# An antibody Fv against a TrmB domain protein

The starting design is an antibody Fv set against helices and loops of its target, a transcription regulator TrmB N-terminal domain-containing protein from Archaeoglobaceae. All structures and outcomes here are a model's predictions, and none comes from an experiment.

Target: MNCETILECFYGINDSDAQIYRLLIKRNLKIEEISQILGRGENSVYKSLQKLLIAGLVVREKKVLPGGGYYYTYRSVSPGKLAEEMRRIMKEWCEKVAFTINEFEEKFGGD

Starting design: VH: QVQLVQSGAEVKKPGSSVKVSCKASGGSFYDQKISWVRQAPGQGLEWMGGIFLLVDATNYAQKFQGRVTITADESSAYMELSSLRSEDTAVYYCATQDLIPGVLTTLYWGQGTLVTVSS VL: DIQMTQSPSTLSASVGDRVTITCRASQNINNHLAWYQQKPGKAPNLLIYKASTLHTGVPSRFSGSGSGTEFTLTISSLQPDDLATYYCQQSNNGSTFGQGTKVEVK

Folding the sequences together gives this model.
């Protein structure tokens, strides 16, 4: 397995996407702020945020401006909630694999 | 605000290495961007590299790639420059940037560390 | 690495003059540009960040403008305390300083 972190392995995001996730754990930031903090172009940040939103790793909130118009702020889903989800999925997969192993043994070893 | 205290001045021979330290007072480096900047006598500021523990990122200026190593923990940061030459004589600064909304780009500089490289 | 070019290298002006320093980036850096003031023997002090935002405690005679590749620091009325070397810094990708502008009194 070539992925560096559990987030990269489990959710199929790359290292630069994961950096945005970590930044947003305790912060609500808009794209311009994320861009400046990480030294990345706004288009690159936007693409990473779209991947993170689709994966369910971040959420966004619309902020309405006094003169009309709006912008979004982004915040990560808590690491605790993600760990819960990952443990649940792993348990389900382990149970399915164990069942498949038992079927293999019954077919070829137990008979 | 984090106060930065750097290690003392050093005199080094060409070909050796130097390791300058920077300690945080009253805070943590974990969610701060830490930069190392040097200034040779009578010259301008030169960014050497930086580390950002929160996102597990370390970056080096191309000029120093292969000679500089920047490390840190929550309370201390270190810059090690190897294969020293006389041109490396400079004051070396650490600087941090808080990520608090509203002050995101404010830099706080250490007092500087003079490193003299002479034979 | 992004190159930052400041002009002029040295600037001579009288107290009360309007002073303008220009910084050009080799590629688009949006507004990720800061200005610093440095006096001899001291660490640099932040003046302007995000191209145009005045840092707390900086006199209002300082202002910044620009975006993309062209940026300007302006001192509306030069004071004796403003005699220093000024640097721009980009933080869009890694970091790079301009070579500095020394401001002197005529």
């Amino acid at each position: 397995m070539n992925c560096e972190t559990i987030l990269e392995c489990f959710y199929g995001i790359n290292d630069s996407d994961a950096q945005i996730y970590r930044l947003l754990i305790k912060r609500n930031l808009k794209i311009e702020e994320i861009s400046q903090i990480l030294g990345r172009g706004e288009n690159s940040v936007y693409k990473s945020l779209q991947k993170l939103l689709i994966a369910g790793l971040v959420v966004r909130e619309k902020k309405v401006l006094p003169g009309g118009g709006y912008y979004y702020t982004y915040r990560s889903v808590s690491p605790g909630k993600l760990a819960e989800e990952m443990r649940r999925i792993m348990k389900e997969w382990c149970e399915k694999v164990a069942f498949t192993i038992n079927e293999f043994e019954e077919k070829f070893g137990g008979d | 605000q984090v106060q930065l205290v750097q290690s003392g001045a050093e005199v080094k021979k060409p070909g050796s290495s130097v390791k300058v330290s920077c300690k945080a007072s009253g805070g943590s480096f974990y969610d701060q961007k830490i930069s190392w900047v040097r200034q040779a006598p009578g010259q301008g500021l030169e960014w050497m590299g930086g580390i950002f523990l929160l996102v597990d990122a370390t970056n080096y200026a191309q000029k120093f790639q292969g000679r500089v190593t920047i490390t840190a923990d929550e309370s201390s940061a270190y810059m090690e420059l190897s294969s020293l030459r006389s041109e490396d004589t400079a004051v070396y600064y650490c600087a941090t940037q808080d990520l608090i909304p509203g002050v995101l780009t404010t830099l706080y500089w250490g007092q500087g560390t003079l490193v003299t490289v002479s034979s | 690495d992004i190159q930052m070019t400041q002009s002029p290298s040295t600037l001579s002006a009288s107290v009360g003059d309007r002073v303008t320093i220009t910084c050009r980036a080799s590629q688009n850096i949006n507004n990720h540009l800061a200005w610093y003031q440095q006096k001899p023997g001291k660490a640099p002090n932040l003046l302007i960040y995000k191209a145009s935002t005045l840092h707390t405690g900086v006199p209002s005679r300082f202002s910044g403008s620009g975006s993309g590749t062209e940026f300007t620091l302006t001192i509306s009325s030069l004071q004796p305390d403003d005699l220093a070397t000024y640097y721009c810094q980009q933080s869009n990708n890694g970091s790079t300083f301009g070579q500095g502008t020394k401001v002197e009194v005529k």

Binder residues are marked HC (heavy chain) or LC (light chain), and unmarked residues belong to the target. Numbering runs sequentially along each chain.

HC Phe52, HC Leu99 and HC Leu104 gather around Ile37, whose backbone hydrogen-bonds to HC Lys33. The backbones of HC Leu54 and HC Val55 bond to Arg22, HC Asp31 forms a salt bridge with Arg27, and LC His32 rests on Gln36.

## CDR-H2 and the Arg22 helix

The first mutation is HC V55A, at a valine that lies against Gln19 and Leu38. By the model, this mutant is more likely to bind, and it becomes the parent, the design on which further mutations build.

HC Ala55 keeps the backbone bond to Arg22 and settles against Leu23. HC Leu54 loses its bond, but Gln19 gains a hydrogen bond from the HC Asp56 backbone and a contact with HC Ala57. A smaller side chain probably lets the loop sit more comfortably.

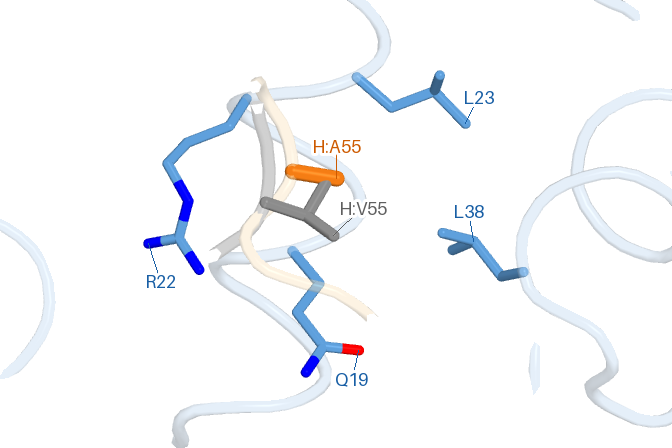
HC V55A beside Gln19, Arg22, Leu23 and Leu38, with the old side chain gray, the new one orange and target residues blue. Each close-up shows one of several predicted models, with close polar atoms joined by dashes; the text counts only contacts that most of the models share.

HC L54V and HC G102L replace a leucine that grazes Arg22 and a glycine whose backbone bonds to Gln36. Binding becomes far less likely in the model, so the parent stays. No reliable pose emerges, though one possibility is that leucine crowds a spot suited to glycine.

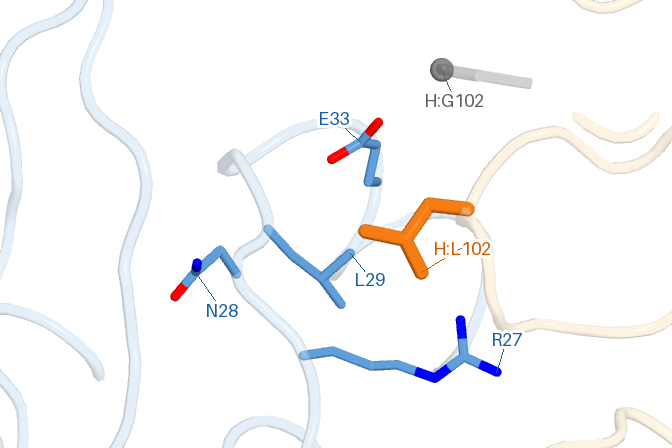
HC G102L overlaid on the parent's pose, near Arg27, Asn28, Leu29 and Glu33.

HC L54M changes the same leucine, while HC D56G alters the residue whose backbone bonds to Gln19. The model rates this pair far less likely to bind, and it is dropped. The Fv has no dependable placement. Glycine may loosen the loop, but its effect cannot be separated from the methionine's.

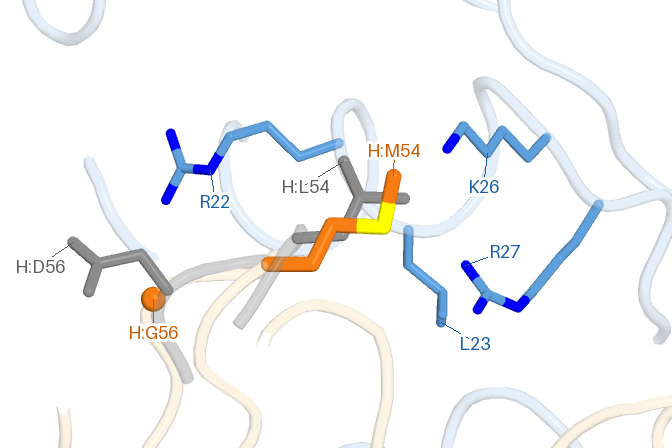
HC L54M and HC D56G with Arg22, Leu23, Lys26 and Arg27.

## Around Gln36, Ile37 and Gly39

LC H32Y puts a larger ring where histidine meets Gln36. The predicted chance of binding is about the same, and the parent is retained. The tyrosine reaches Glu32 as well as Gln36, and LC Ser91 gains a hydrogen bond to Gln36. Extra contacts do not always make a better design.

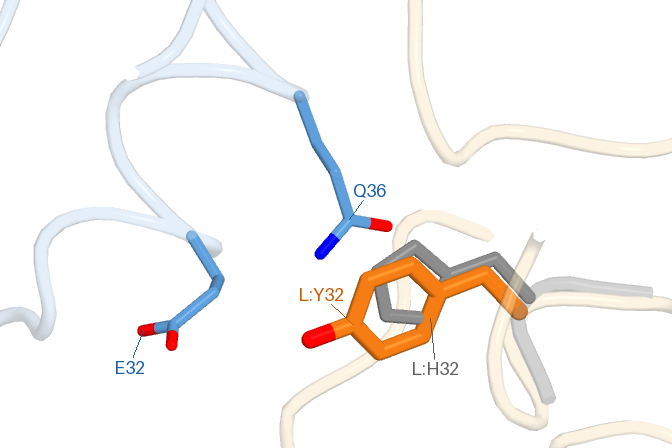
LC H32Y beside Glu32 and Gln36.

HC F52L removes the ring lying on Leu23 and Ile37, and LC G94A adds a methyl group where glycine brushes Gly39. This mutant is far less likely to bind, by the model, and is set aside. Its pose is too uncertain to show whether lost packing or a stiffer light-chain loop is responsible.

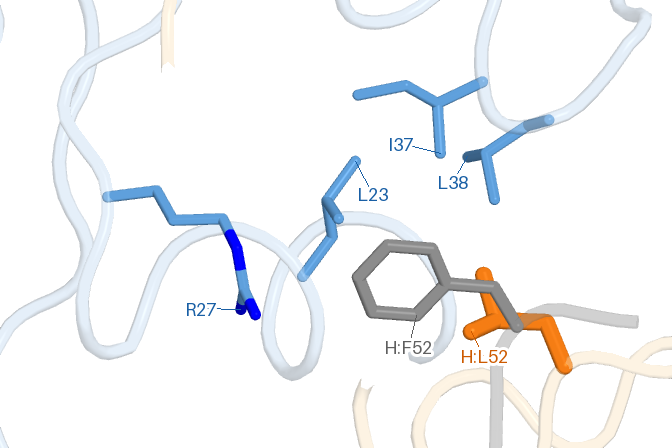
HC F52L among Leu23, Arg27, Ile37 and Leu38.

## The heavy-chain loops from Gln19 to Glu33

HC D56E lengthens the residue bonded to Gln19, and HC N59D puts a charge on one that contacts Gly39. Together they make predicted binding far less likely, and neither is kept. The model finds no convincing pose. A carboxylate near Gly39 might give up water without finding a positive partner.

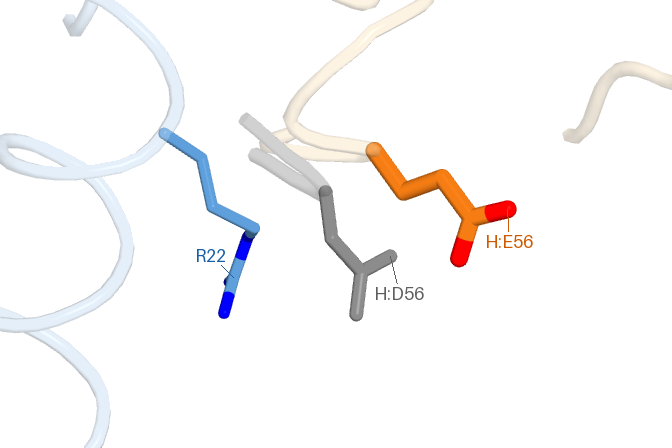
HC D56E overlaid on the parent's pose, near Arg22.

The next mutant combines HC Y30H, HC N59Y, HC D98W and LC N93S. HC Asn59 lies on Gly39 and LC Asn93 skims it, while the other two have no lasting target contact. The model judges binding far less likely, so the parent stands. With no trustworthy placement, crowding by the new aromatic rings is only a guess.

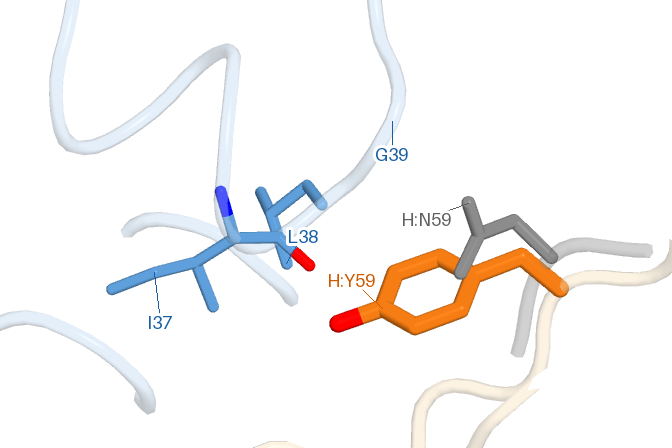
HC N59Y overlaid on the parent's pose, near Ile37, Leu38 and Gly39.

HC L54V, HC A55V and HC A57K rework the stretch facing Gln19, Arg22 and Leu23, while HC L104M replaces a leucine on Gln36 and Ile37. The combination is computed to be far less likely to bind and is discarded. Its contacts cannot be assigned. Restoring HC Val55 undoes an earlier gain, which plausibly contributes.

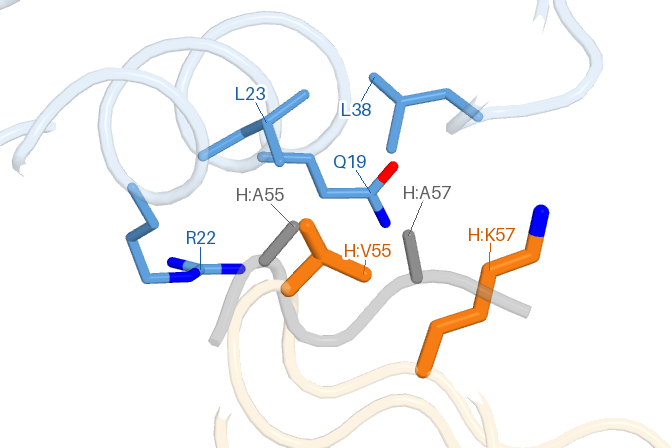
HC A55V and HC A57K with Gln19, Arg22, Leu23 and Leu38.

In CDR-H3, HC L99M and HC G102R change a leucine against Glu33 and Ile37 and the glycine bonded to Gln36. The modelled likelihood of binding falls sharply, leaving the parent in place. Again the pose is unresolved. Both bulky replacements of HC Gly102 fare badly, suggesting limited room, although neither is tested alone.

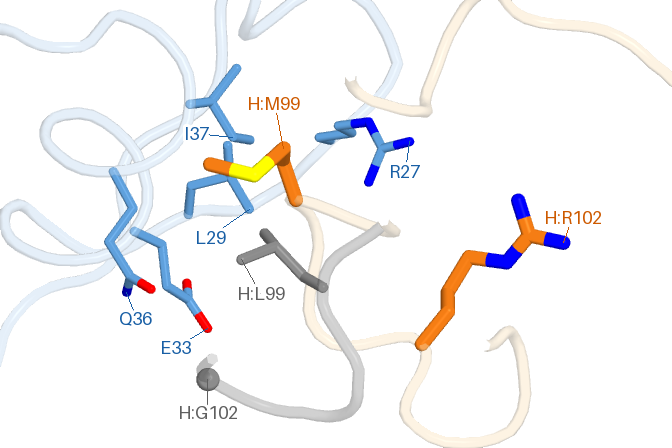
HC L99M and HC G102R overlaid on the parent's pose, near Arg27, Glu33, Gln36 and Ile37.

HC A57N and HC P101D replace an alanine touching Gln19 and a proline with no stable target contact. By the model, this mutant is far more likely to bind, and it becomes the parent.

HC Asn57 lies against Gln19 and Leu38, hydrogen-bonding to the former and to the backbone of the latter. HC Phe52 now reaches Arg27, while HC Ala55 eases off Leu23. HC Asp101 finds no steady partner on the target, so the amide bridging two helices is the likelier explanation, though the mutations are not separated.

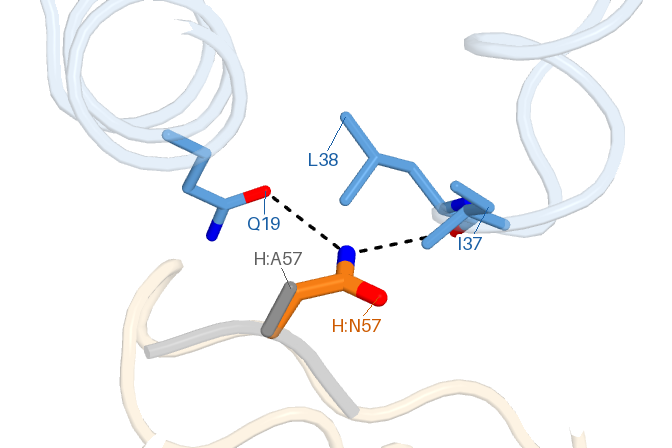
HC A57N with Gln19, Ile37 and Leu38.

## The Lys26–Arg27 loop and the light-chain edge

HC Q32L, HC L54E, LC H32Y and LC G94L arrive together. In this parent, the HC Leu54 backbone bonds to Arg22 and LC His32 touches Gln36, while the other two make no consistent contact. Binding is more likely in the model, and all four carry forward.

HC Glu54 forms salt bridges with Lys26 and Arg27, as HC Asp31 loses its own to Arg27. LC Leu94 meets Gly39, LC Tyr32 stays on Gln36, and HC Leu32 remains unengaged. Charge pairing and added packing could both help.

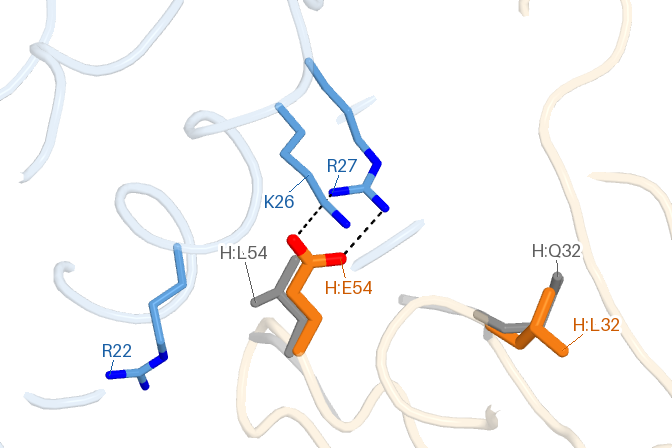
HC L54E and HC Q32L with Arg22, Lys26 and Arg27.

LC Y32N and LC L94Y change the residues resting on Gln36 and Gly39. The prediction is that binding is far less likely, and the parent stays.

Neither new residue holds on to the target, and the pose shifts. HC Lys33 loses its bond to Ile37, and HC Phe52 leaves Leu23 and Arg27. Instead, the HC Tyr30 backbone bonds to Arg27, and HC Leu32 meets Arg27 and Ile37. The light-chain contacts may therefore help orient the whole Fv.

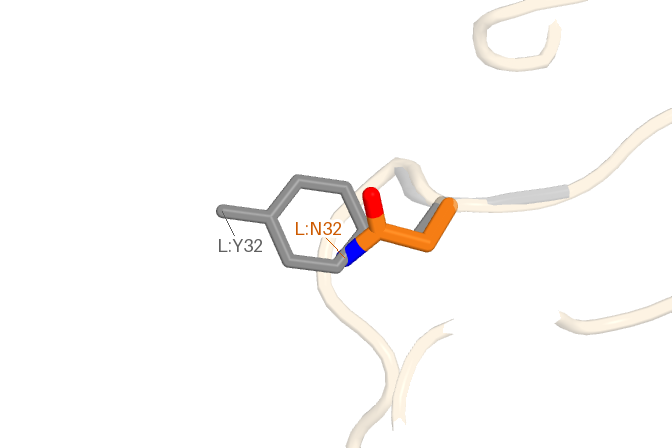
LC Y32N, with the parent overlaid on the mutant's pose.

HC E54W replaces the partner of Lys26 and Arg27, and HC L99I reshapes a side chain on Glu33 and Ile37. The model finds this mutant less likely to bind, and it is not kept. Tryptophan hydrogen-bonds with Arg22 and lies against Ile25 and Lys26, while isoleucine retains the leucine's partners. The new contacts apparently do not repay the lost salt bridges.

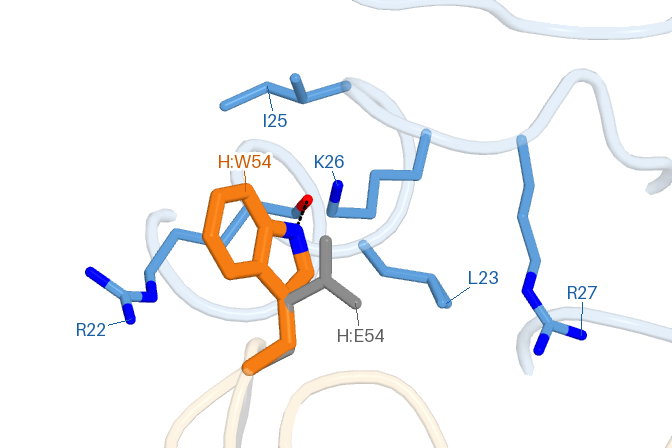
HC E54W with Arg22, Leu23, Ile25, Lys26 and Arg27.

LC T53S trims a CDR-L2 threonine that has no regular contact with the target. Predicted binding is about as likely as before, so the parent is unchanged. Serine makes no steady contact either, which probably explains the indifference.

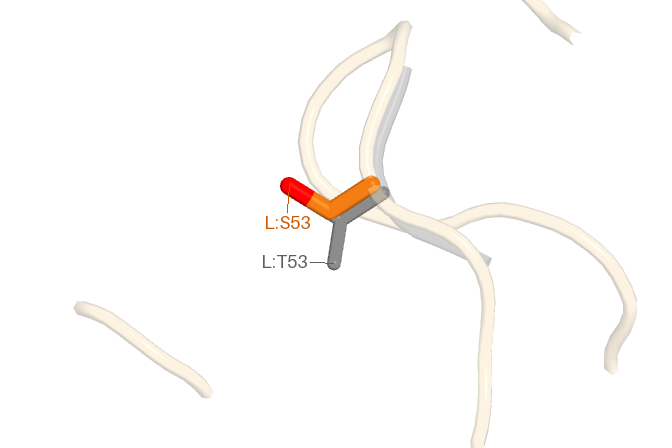
The site of LC T53S.

## Ile37 and its surroundings

HC F29I and HC F52L replace two phenylalanines, the first without a lasting target contact and the second on Leu23, Arg27 and Ile37. The pair is more likely to bind, by the model, and becomes the parent.

HC Leu52 only grazes those residues, HC Ile29 stays unengaged, and the HC Asp31 backbone gains a bond to Arg27. These contacts do not clearly explain the gain. HC F52L also appears in an earlier, much poorer mutant, so the parent or the accompanying mutation seems to matter.

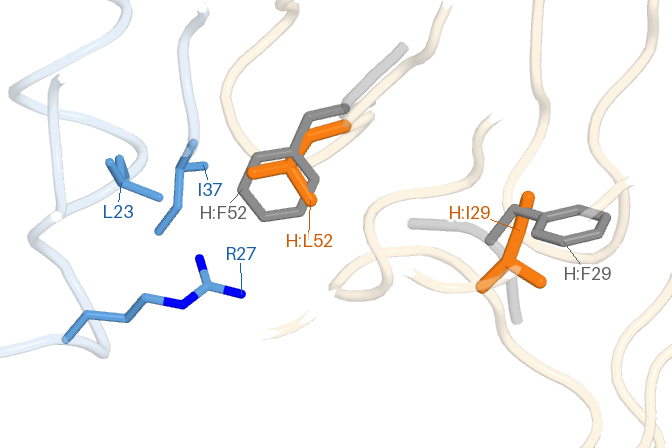
HC F52L and HC F29I with Leu23, Arg27 and Ile37.

LC Y32K exchanges the ring on Gln36 for a flexible, charged chain. The model sees little difference in the chance of binding, and tyrosine is retained. Lysine also lies on Gln36, though HC Leu104 loses its contact with Ile37. An aromatic ring appears optional here.

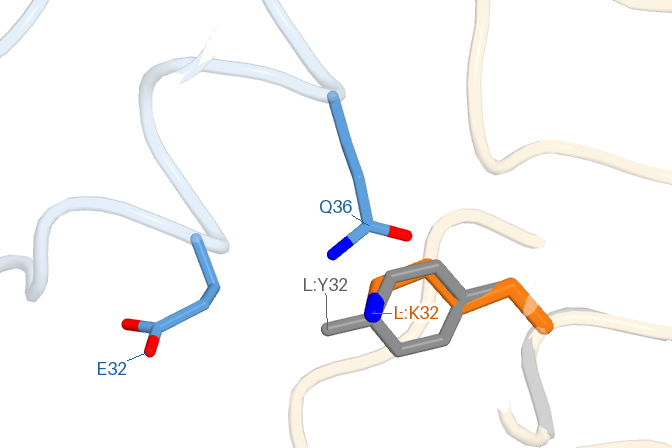
LC Y32K beside Glu32 and Gln36.

Another mutant joins HC A55Q, HC N59L, HC L104Q and LC L94D. HC Ala55 lightly touches Gln19, Arg22, Leu23 and Leu38, and HC Asn59 skims Leu38 and Gly39. HC Leu104 sits on Gln36 and Ile37, and LC Leu94 on Gly39. Binding is far less likely by the model, and the parent stands. No credible pose results, but crowding at HC position 55 and polar replacements for two packing leucines are plausible causes.

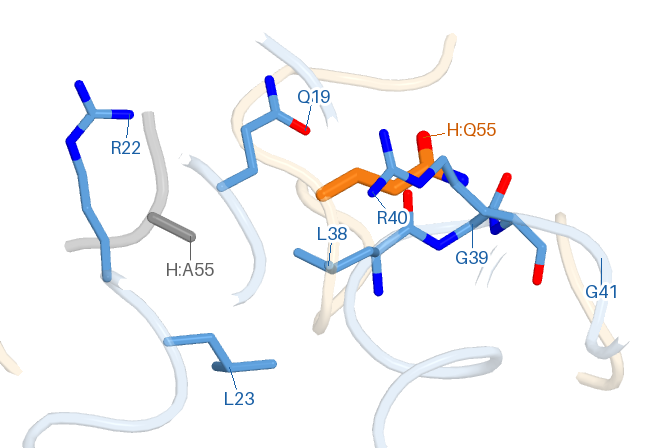
HC A55Q overlaid on the parent's pose, near Gln19, Arg22, Leu23 and Leu38.

## The whole interface

The best design carries HC F29I, Q32L, F52L, L54E, V55A, A57N and P101D, with LC H32Y and G94L. By the model, it is far more likely to bind than the starting design, and its interface is predicted with confidence.

Final design: VH: QVQLVQSGAEVKKPGSSVKVSCKASGGSIYDLKISWVRQAPGQGLEWMGGILLEADNTNYAQKFQGRVTITADESSAYMELSSLRSEDTAVYYCATQDLIDGVLTTLYWGQGTLVTVSS VL: DIQMTQSPSTLSASVGDRVTITCRASQNINNYLAWYQQKPGKAPNLLIYKASTLHTGVPSRFSGSGSGTEFTLTISSLQPDDLATYYCQQSNNLSTFGQGTKVEVK

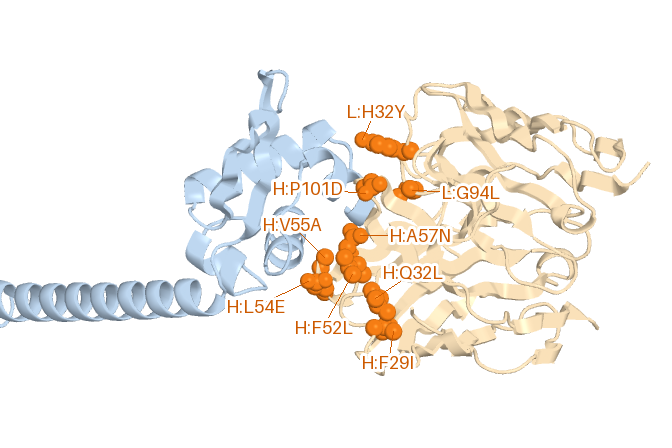
The final complex, with the target pale blue, the binder pale orange and side chains that differ from the start as orange spheres.

In CDR-H2, the predictions favor a small residue at HC 55, an amide at HC 57 linking Gln19 to Leu38, and an acid at HC 54 paired with Arg27. Around Gln36 and Ile37, they favor keeping the leucines at HC 99 and HC 104 and the hydrogen bonds from HC Lys33 and the HC Gly102 backbone. On the light chain, they favor leucine at LC 94 against Gly39 and a side chain at LC 32 long enough to reach Gln36.

They disfavor bulk at HC 55 or HC 102, replacement of HC Asp56 or HC Asn59, and loss of both light-chain contacts. Most of these preferences are inferred from combined mutations, and only the gain from HC V55A is isolated.